The target is the bacterial conjugal transfer protein TraL.

Target sequence: MNVIKYTISALLAVFVLSPSSGYSASQDACAIWICLPGGFPSGCSGAYSEFKKRIKKGRDPLPRLSSCTTGPNGEKVDGHYQLGYERFEPCDDGYVLRERSQGYRAIEGACYRQFCAPSQFQDNSSCQNYTAVLRPKPYYVKMWVNGDYLGQYFY

Starting minibinder sequence: GVEEIEEFLKRAPGKDPESVFPEIVRLLKKFFRDGSISPFSENFDFILNVLTVVRKYLVDDPKKGLISEEDFKEFMARIFRAALSRAQ

Predicted complex (target, then binder):
């Protein structure tokens, strides 16, 4: 406490020469764990900026929780996340998603009715397929805190 | 703290989610000490645990699934506002 106050006061010129943006990004980055589940409400603007910055740079959308300092009086909180990718929304019940890629280029998706014979597609409207819905935000993070699932958030 | 919120959610009637939000916010204001959401504050762990408890009982519980994902986000935004009201 006193050392930090003394250092800040004595190193004003050093702070100008050595920007402390790393600390602010670290605080803002850790706040993503709280702010993301709430959709970044007002009061989370710093966390939202850091979230977008990390994504733009191809980094994980939030830090490992172990790299975040928690308050000394709080119960230690353990966190885990998994990254993933889902290009398409799920098909309706009774349909199966079929994805087709052409090399590394386009991925196309359609939802096909299960158990329809191929000849039924021409003469039976109940056997028609439909175009799968693209996710505008296909990347996701799943989050857990103390082993409890906190949700899946697309970005 | 978190246990009182959990006990309330266990007994919540599984009705209108609008009837649940105000009471949870009132309970949170009762238990927040400094209202800060900084990861370097003692509220950080508390708020994370509240997130898991709310999801467990209001979103993921098949008997109580009282709120949608959008309602969950709104509820969390209310929690943030309650926590921040004491940070200044």
């Amino acid at each position: 406490m006193n050392v930090i106050k003394y250092t800040i006061s004595a190193l004003l010129a050093v702070f100008v020469l050595s920007p402390s943006s790393g600390y602010s990004a670290s605080q803002d980055a850790c706040a993503i764990w709280i702010c993301l589940p709430g959709g970044f409400p007002s009061g989370c603007s710093g966390a939202y900026s850091e979230f977008k910055k990390r994504i733009k740079k191809g980094r994980d959308p939030l830090p490992r929780l172990s790299s975040c300092t928690t308050g000394p009086n709080g119960e230690k909180v353990d966190g885990h996340y998994q990254l993933g990718y889902e290009r398409f929304e799920p098909c309706d019940d009774g349909y199966v998603l079929r994805e087709r890629s052409q090399g590394y280029r386009a991925i196309e998706g359609a939802c096909y009715r299960q158990f329809c014979a191929p000849s039924q597609f021409q003469d039976n409207s109940s056997c028609q397929n439909y175009t799968a819905v693209l996710r505008p935000k296909p990347y996701y993070v799943k989050m857990w805190v103390n082993g409890d699932y906190l949700g899946q958030y697309f970005y | 703290g978190v246990e009182e919120i959990e006990e309330f959610l266990k007994r919540a009637p599984g009705k209108d989610p609008e009837s649940v939000f105000p009471e949870i916010v009132r309970l949170l204001k009762k238990f927040f000490r400094d209202g800060s959401i900084s990861p370097f504050s003692e509220n950080f762990d508390f708020i994370l645990n509240v997130l898991t408890v709310v999801r467990k009982y209001l979103v993921d519980d098949p008997k109580k699934g009282l709120i949608s994902e959008e309602d969950f986000k709104e509820f969390m935004a209310r929690i943030f506002r309650a926590a921040l009201s004491r940070a200044q």

All structures and outcomes described here are model-based predictions, and none has been tested experimentally.

Round 1 combines P39H and F72P. Binder Pro39, in helix 3, rests against target Gln27 and Cys30, while Phe72, in helix 4, only grazes target Pro37, Leu150 and Tyr153. With these mutations, predicted binding goes down sharply, and the parent sequence is kept. The variant cannot be placed reliably on the target. Proline may disrupt helix 4, although the histidine could also contribute.

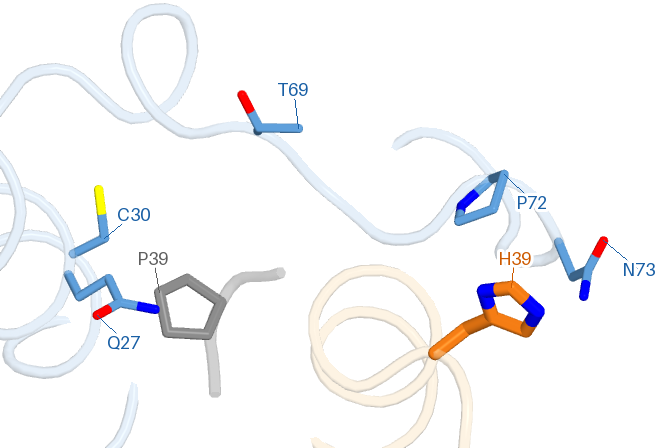
P39H, overlaid on the parent's pose near target Gln27 and Cys30, with the old side chain gray, the new one orange and target residues blue. Dashes in these pictures mark polar contacts in a single prediction; a bond that most other predictions lack is treated as absent in the text.

Round 2 tests F44I and L51K, both in helix 3. Phe44 lies against target Cys30, Ile34 and Leu65, and Leu51 against target Pro37 and Leu150. The pair severely compromises predicted affinity and is discarded. No convincing complex emerges. Removing an aromatic ring from a nonpolar patch and placing a charge beside another are both plausible causes.

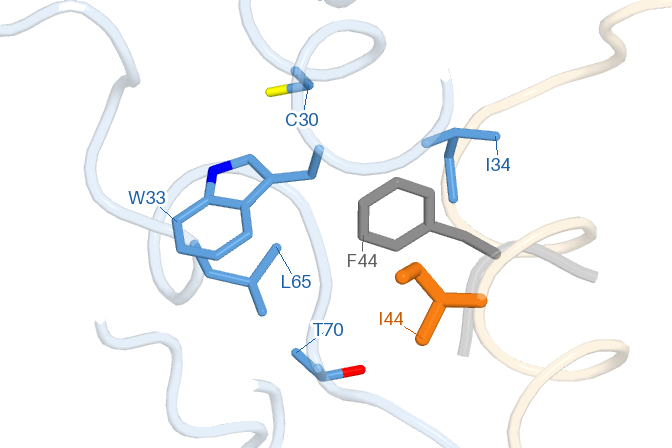
F44I among target Cys30, Trp33, Ile34 and Leu65.

Round 3 pairs N49D with F72L. Asn49, in helix 3, forms a hydrogen bond with target Asn146, and Phe72 lies at the edge of the interface. When both mutations enter the parent sequence, modelled binding declines steeply, and neither is retained. The binding mode becomes uncertain. Aspartate cannot donate a hydrogen bond as asparagine can, but Phe72 has now been replaced in both this round and round 1, so its ring may matter too.

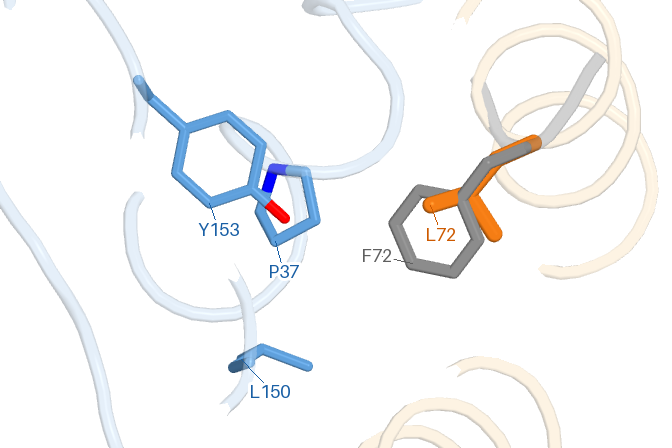
F72L, overlaid on the parent's pose beside target Pro37, Leu150 and Tyr153.

Round 4 introduces F44L and F80V. Both phenylalanines touch target Ile34, and Phe80, in helix 4, also meets target Pro41. Put simply, the binder is predicted to stick about as tightly as before, so the parent sequence stands. Leu44 contacts target Cys68 instead of the former partners, Val80 keeps Pro41, and binder Pro39 loses its contacts. Smaller nonpolar residues appear tolerable here, though opposing effects could cancel.

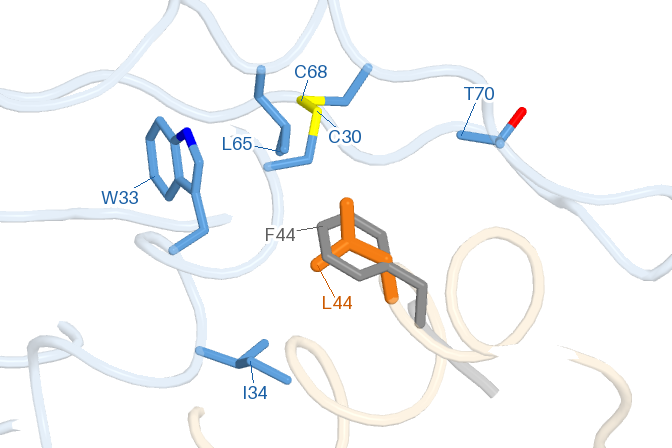
F44L near target Cys30, Ile34, Leu65 and Cys68.

Round 5 makes M76V and A77K in helix 4. Met76 brushes target Pro37 and Gly38, and Ala77 brushes target Gly38 and Pro41. The predicted affinity far exceeds that of the parent sequence, and both mutations are carried forward. Val76 now sits firmly against Pro37 and Gly38, Lys77 lies against Pro41, and binder Phe40 gains target Ser26. Compact valine and the hydrocarbon stem of lysine probably suit this proline- and glycine-rich surface, but their contributions cannot be separated.

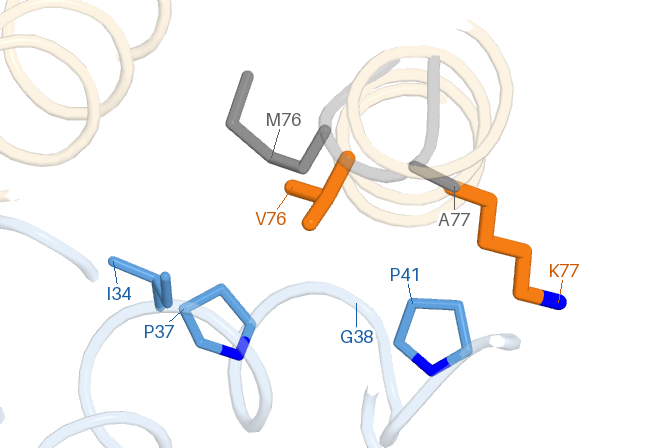
M76V and A77K facing target Pro37, Gly38 and Pro41.

Round 6 combines L48V with F72L. Leu48, in helix 3, nestles among target Trp33, Ile34, Leu65 and Val145, while Phe72 skims target Pro37 and Tyr153. One would expect this variant to bind much more weakly than the parent sequence, and it is dropped. It has no dependable bound pose. Valine may be too short for the hydrophobic patch. Alternatively, Phe72 may support the binder's fold, since its faint target contacts do not explain the repeated losses.

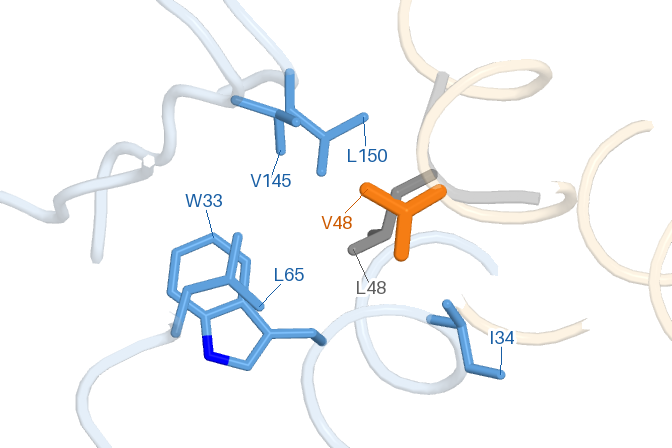
L48V, overlaid on the parent's pose among target Trp33, Ile34, Leu65 and Val145.

Round 7 tests S38N with F80V. Ser38, in the loop before helix 3, hydrogen-bonds to target Gln27, and Phe80 covers target Ile34, Cys35, Pro41 and Cys44. With these mutations, predicted binding goes up, and the variant becomes the parent sequence. Asn38 keeps the hydrogen bond and also lies against Gln27, plausibly because its amide reaches farther. Val80 retains Pro41 and Cys44. Binder Phe44 gains target Trp33 and binder Arg55 bonds to target Tyr153, while Pro39 loses its contacts and Phe40 leaves Ser26. Neither mutation can be credited alone.

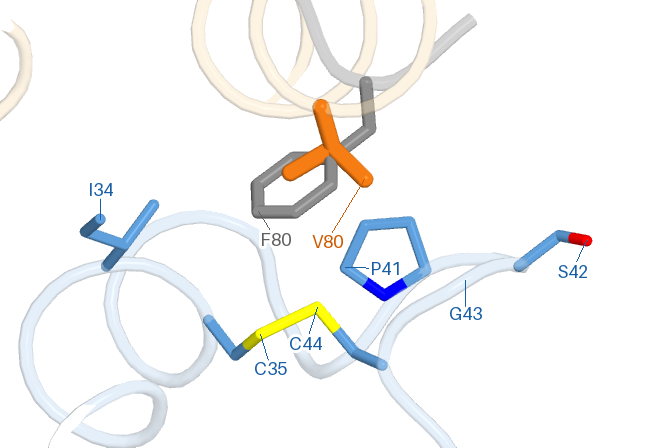
F80V beside target Ile34, Cys35, Pro41 and Cys44.

Round 8 places S41P and T52V in helix 3. Ser41 lightly touches target Gln27 and Thr70, and Thr52 rests on the target strand residues Val145, Asp148 and Leu150. The mutations compromise predicted affinity and are not kept. Val52 preserves the threonine's contacts, but binder Pro41 only grazes Thr70, and Asn38 separates from Gln27. Proline may reshape the start of the helix, although loss of the threonine hydroxyl could also matter.

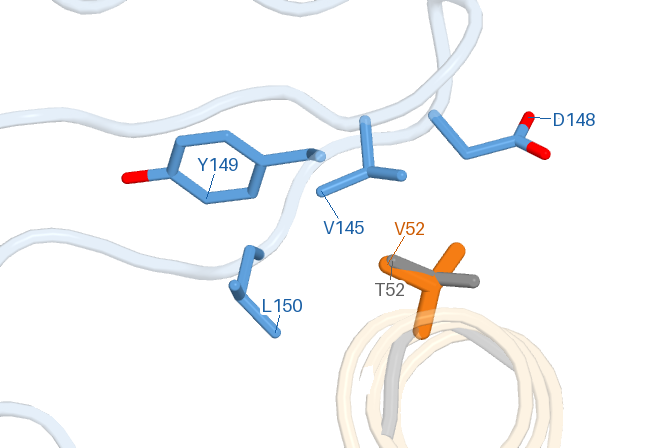
T52V against target Val145, Asp148 and Leu150.

Round 9 introduces K15E and I47V. Lys15 lies in a loop with no consistent target contact, and Ile47, in helix 3, touches target Ile34. When these enter the parent sequence, computed binding declines, so both are set aside. Glu15 remains unengaged and Val47 still meets Ile34. Binder Phe40 gains target Gln27 as Asn38 loses it. The shorter valine may fit less snugly, but the local contacts offer no clear explanation.

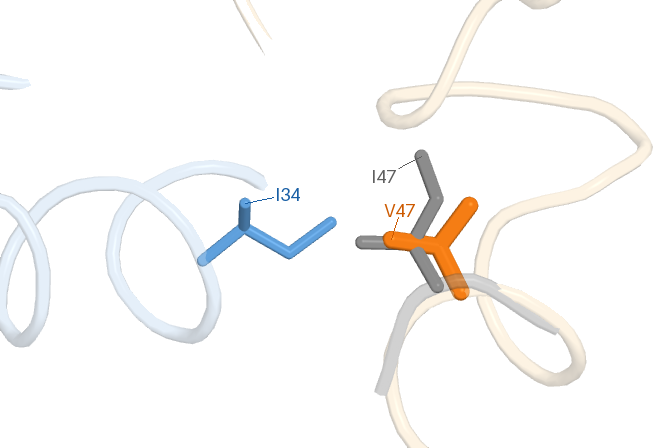
I47V next to target Ile34.

Round 10 makes G1M at the binder's amino terminus and E42V in helix 3. Neither original residue contacts the target steadily. Put simply, this binder is predicted to stick less tightly, and the parent sequence remains. Met1 has no steady partner, Val42 reaches target Pro72, and the hydrogen bond from binder Asn38 to Gln27 disappears. The added peripheral contact apparently fails to compensate.

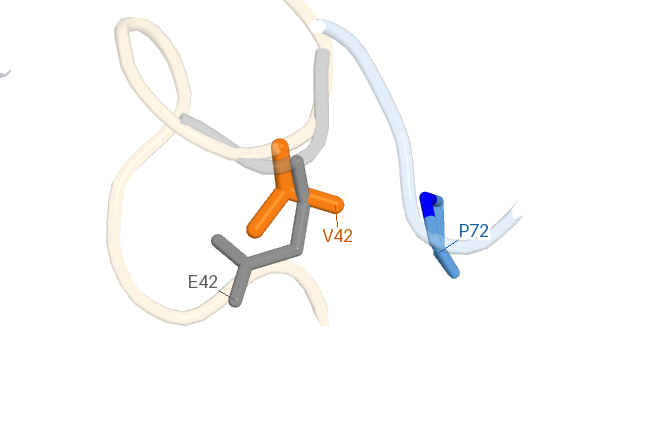
E42V beside target Pro72.

Round 11 combines L48W and L51V. Leu48 occupies the patch around target Trp33, Ile34, Leu65 and Val145, and Leu51 touches target Leu150. The predicted affinity trails that of the parent sequence by a wide margin, and the pair is rejected. No reliable pose is found. Tryptophan may be too bulky where valine was possibly too small, although a second mutation accompanies each.

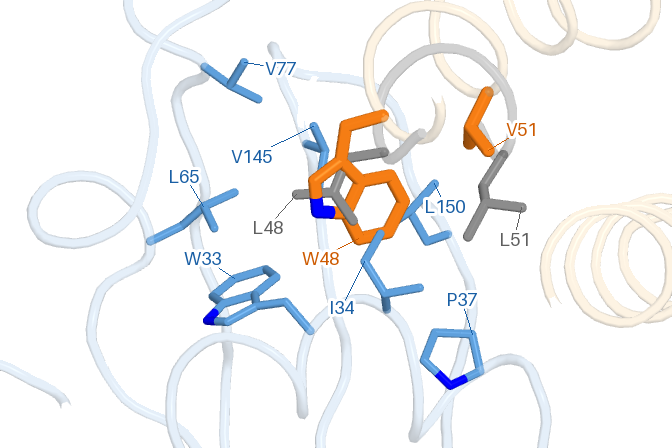
L48W and L51V near target Trp33, Ile34, Leu65, Val145 and Leu150.

Round 12 tests D45A and L51Q in helix 3, where Asp45 touches target Val77 and Leu51 touches target Leu150. One would expect this variant to bind about as tightly as the parent sequence, which stays in place. Ala45 keeps Val77, and Gln51 trades Leu150 for a hydrogen bond to the backbone of target Ile34. Binder Lys56 forms a salt bridge with target Asp148, while Thr52 loses Leu150. The new polar contacts may offset the lost packing.

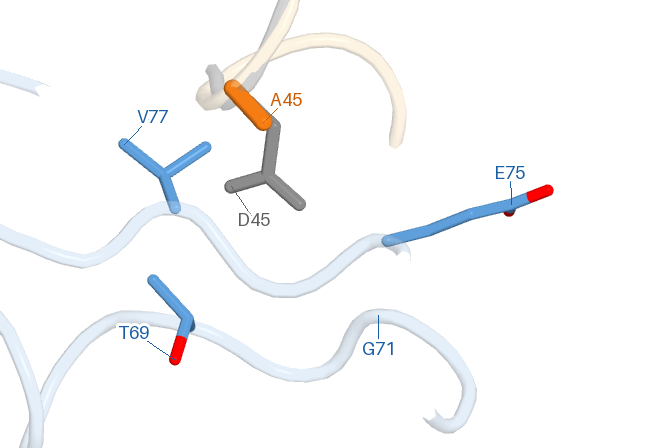
D45A near target Thr69, Glu75 and Val77.

Round 13 pairs I47V with D60L. Ile47 meets target Ile34, and Asp60, farther along helix 3, rests against target Tyr149. With these mutations, predicted binding goes down, and neither is carried forward. Val47 keeps Ile34, but Leu60 scarcely reaches Tyr149. Binder Asp45 gains target Thr69, Leu51 shifts from Leu150 to Ile34, and Arg55 bonds to the Leu150 backbone, while Asn38 leaves Gln27. The resemblance to round 9 suggests, without proving, that I47V contributes.

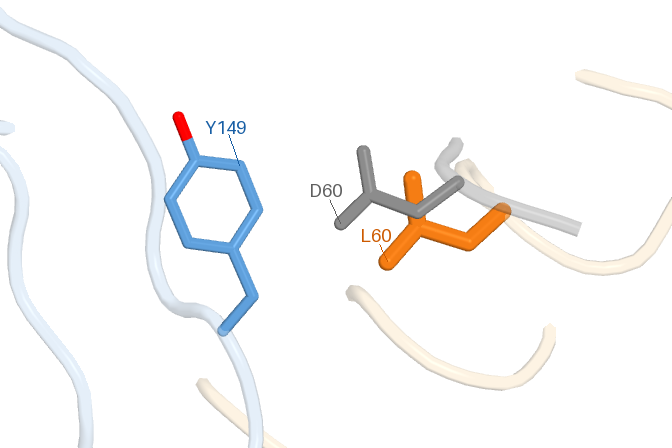
D60L beside target Tyr149.

Round 14 introduces S41E and L51I. Ser41 brushes target Gln27 and Thr70, and Leu51 contacts target Leu150. The mutations leave predicted affinity essentially intact, and the parent sequence is retained. Glu41 stays peripheral, and Ile51 contacts target Ile34 instead. Binder Lys56 again pairs with target Asp148 and Asp45 gains target Thr69, but Thr52 loses Leu150 and Arg55 loses its bond to Tyr153. These exchanges appear to balance.

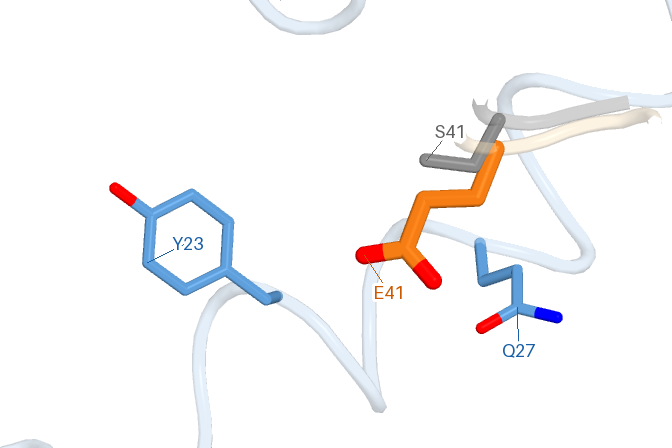
S41E near target Tyr23 and Gln27.

Round 15 makes I47F and L84I. Ile47 lies against target Ile34, and Leu84, in helix 4, against target Gly43. When both enter the parent sequence, modelled binding declines, and they are discarded. Ile84 keeps Gly43, whereas Phe47 only skims Ile34, and binder Phe40 again replaces Asn38 at Gln27. Together with the valine variants, this suggests that position 47 favors the size and shape of isoleucine.

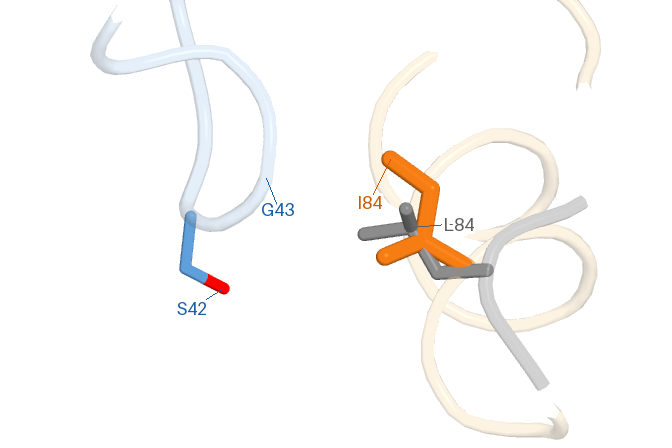
L84I next to target Ser42 and Gly43.

The best design is that of round 7, which carries S38N, M76V, A77K and F80V. It is predicted to bind far better than the starting design, with a confidently modelled interface.

Final sequence: GVEEIEEFLKRAPGKDPESVFPEIVRLLKKFFRDGSINPFSENFDFILNVLTVVRKYLVDDPKKGLISEEDFKEFVKRIVRAALSRAQ

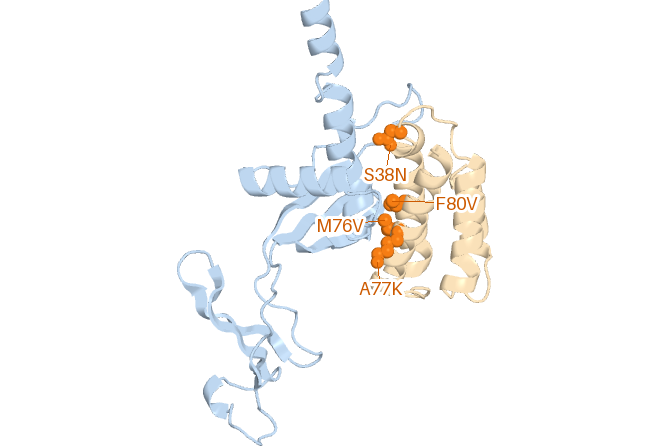
The final complex, with the target pale blue, the binder pale orange and side chains that differ from the start as orange spheres.

The predictions favor a nonpolar face on binder helix 3, with Phe40, Phe44, Ile47 and Leu48 gathered around target Ile34, and Phe44 and Leu48 extending to Trp33 and Leu65. Along the target's strands and adjoining loop, they retain binder Asn49 for its bond to Asn146, Thr52 against Val145, Arg55 bonded to Tyr153, and Asp60 against Tyr149. On helix 4, they favor compact valines at 76 and 80 and a long side chain at 77, covering target Pro37, Gly38 and Pro41. They also favor an amide at binder position 38, whose hydrogen bond to target Gln27 is lost in every weaker variant after round 7 that still has a defined pose.

Positions 45 and 51 appear more forgiving, with alanine tolerated at the former and glutamine or isoleucine at the latter. The predictions argue against resizing Ile47 or Leu48, replacing Phe72, introducing proline into the interface helices, or placing lysine at 51. Because every round changes two residues, these preferences for individual positions remain inferences.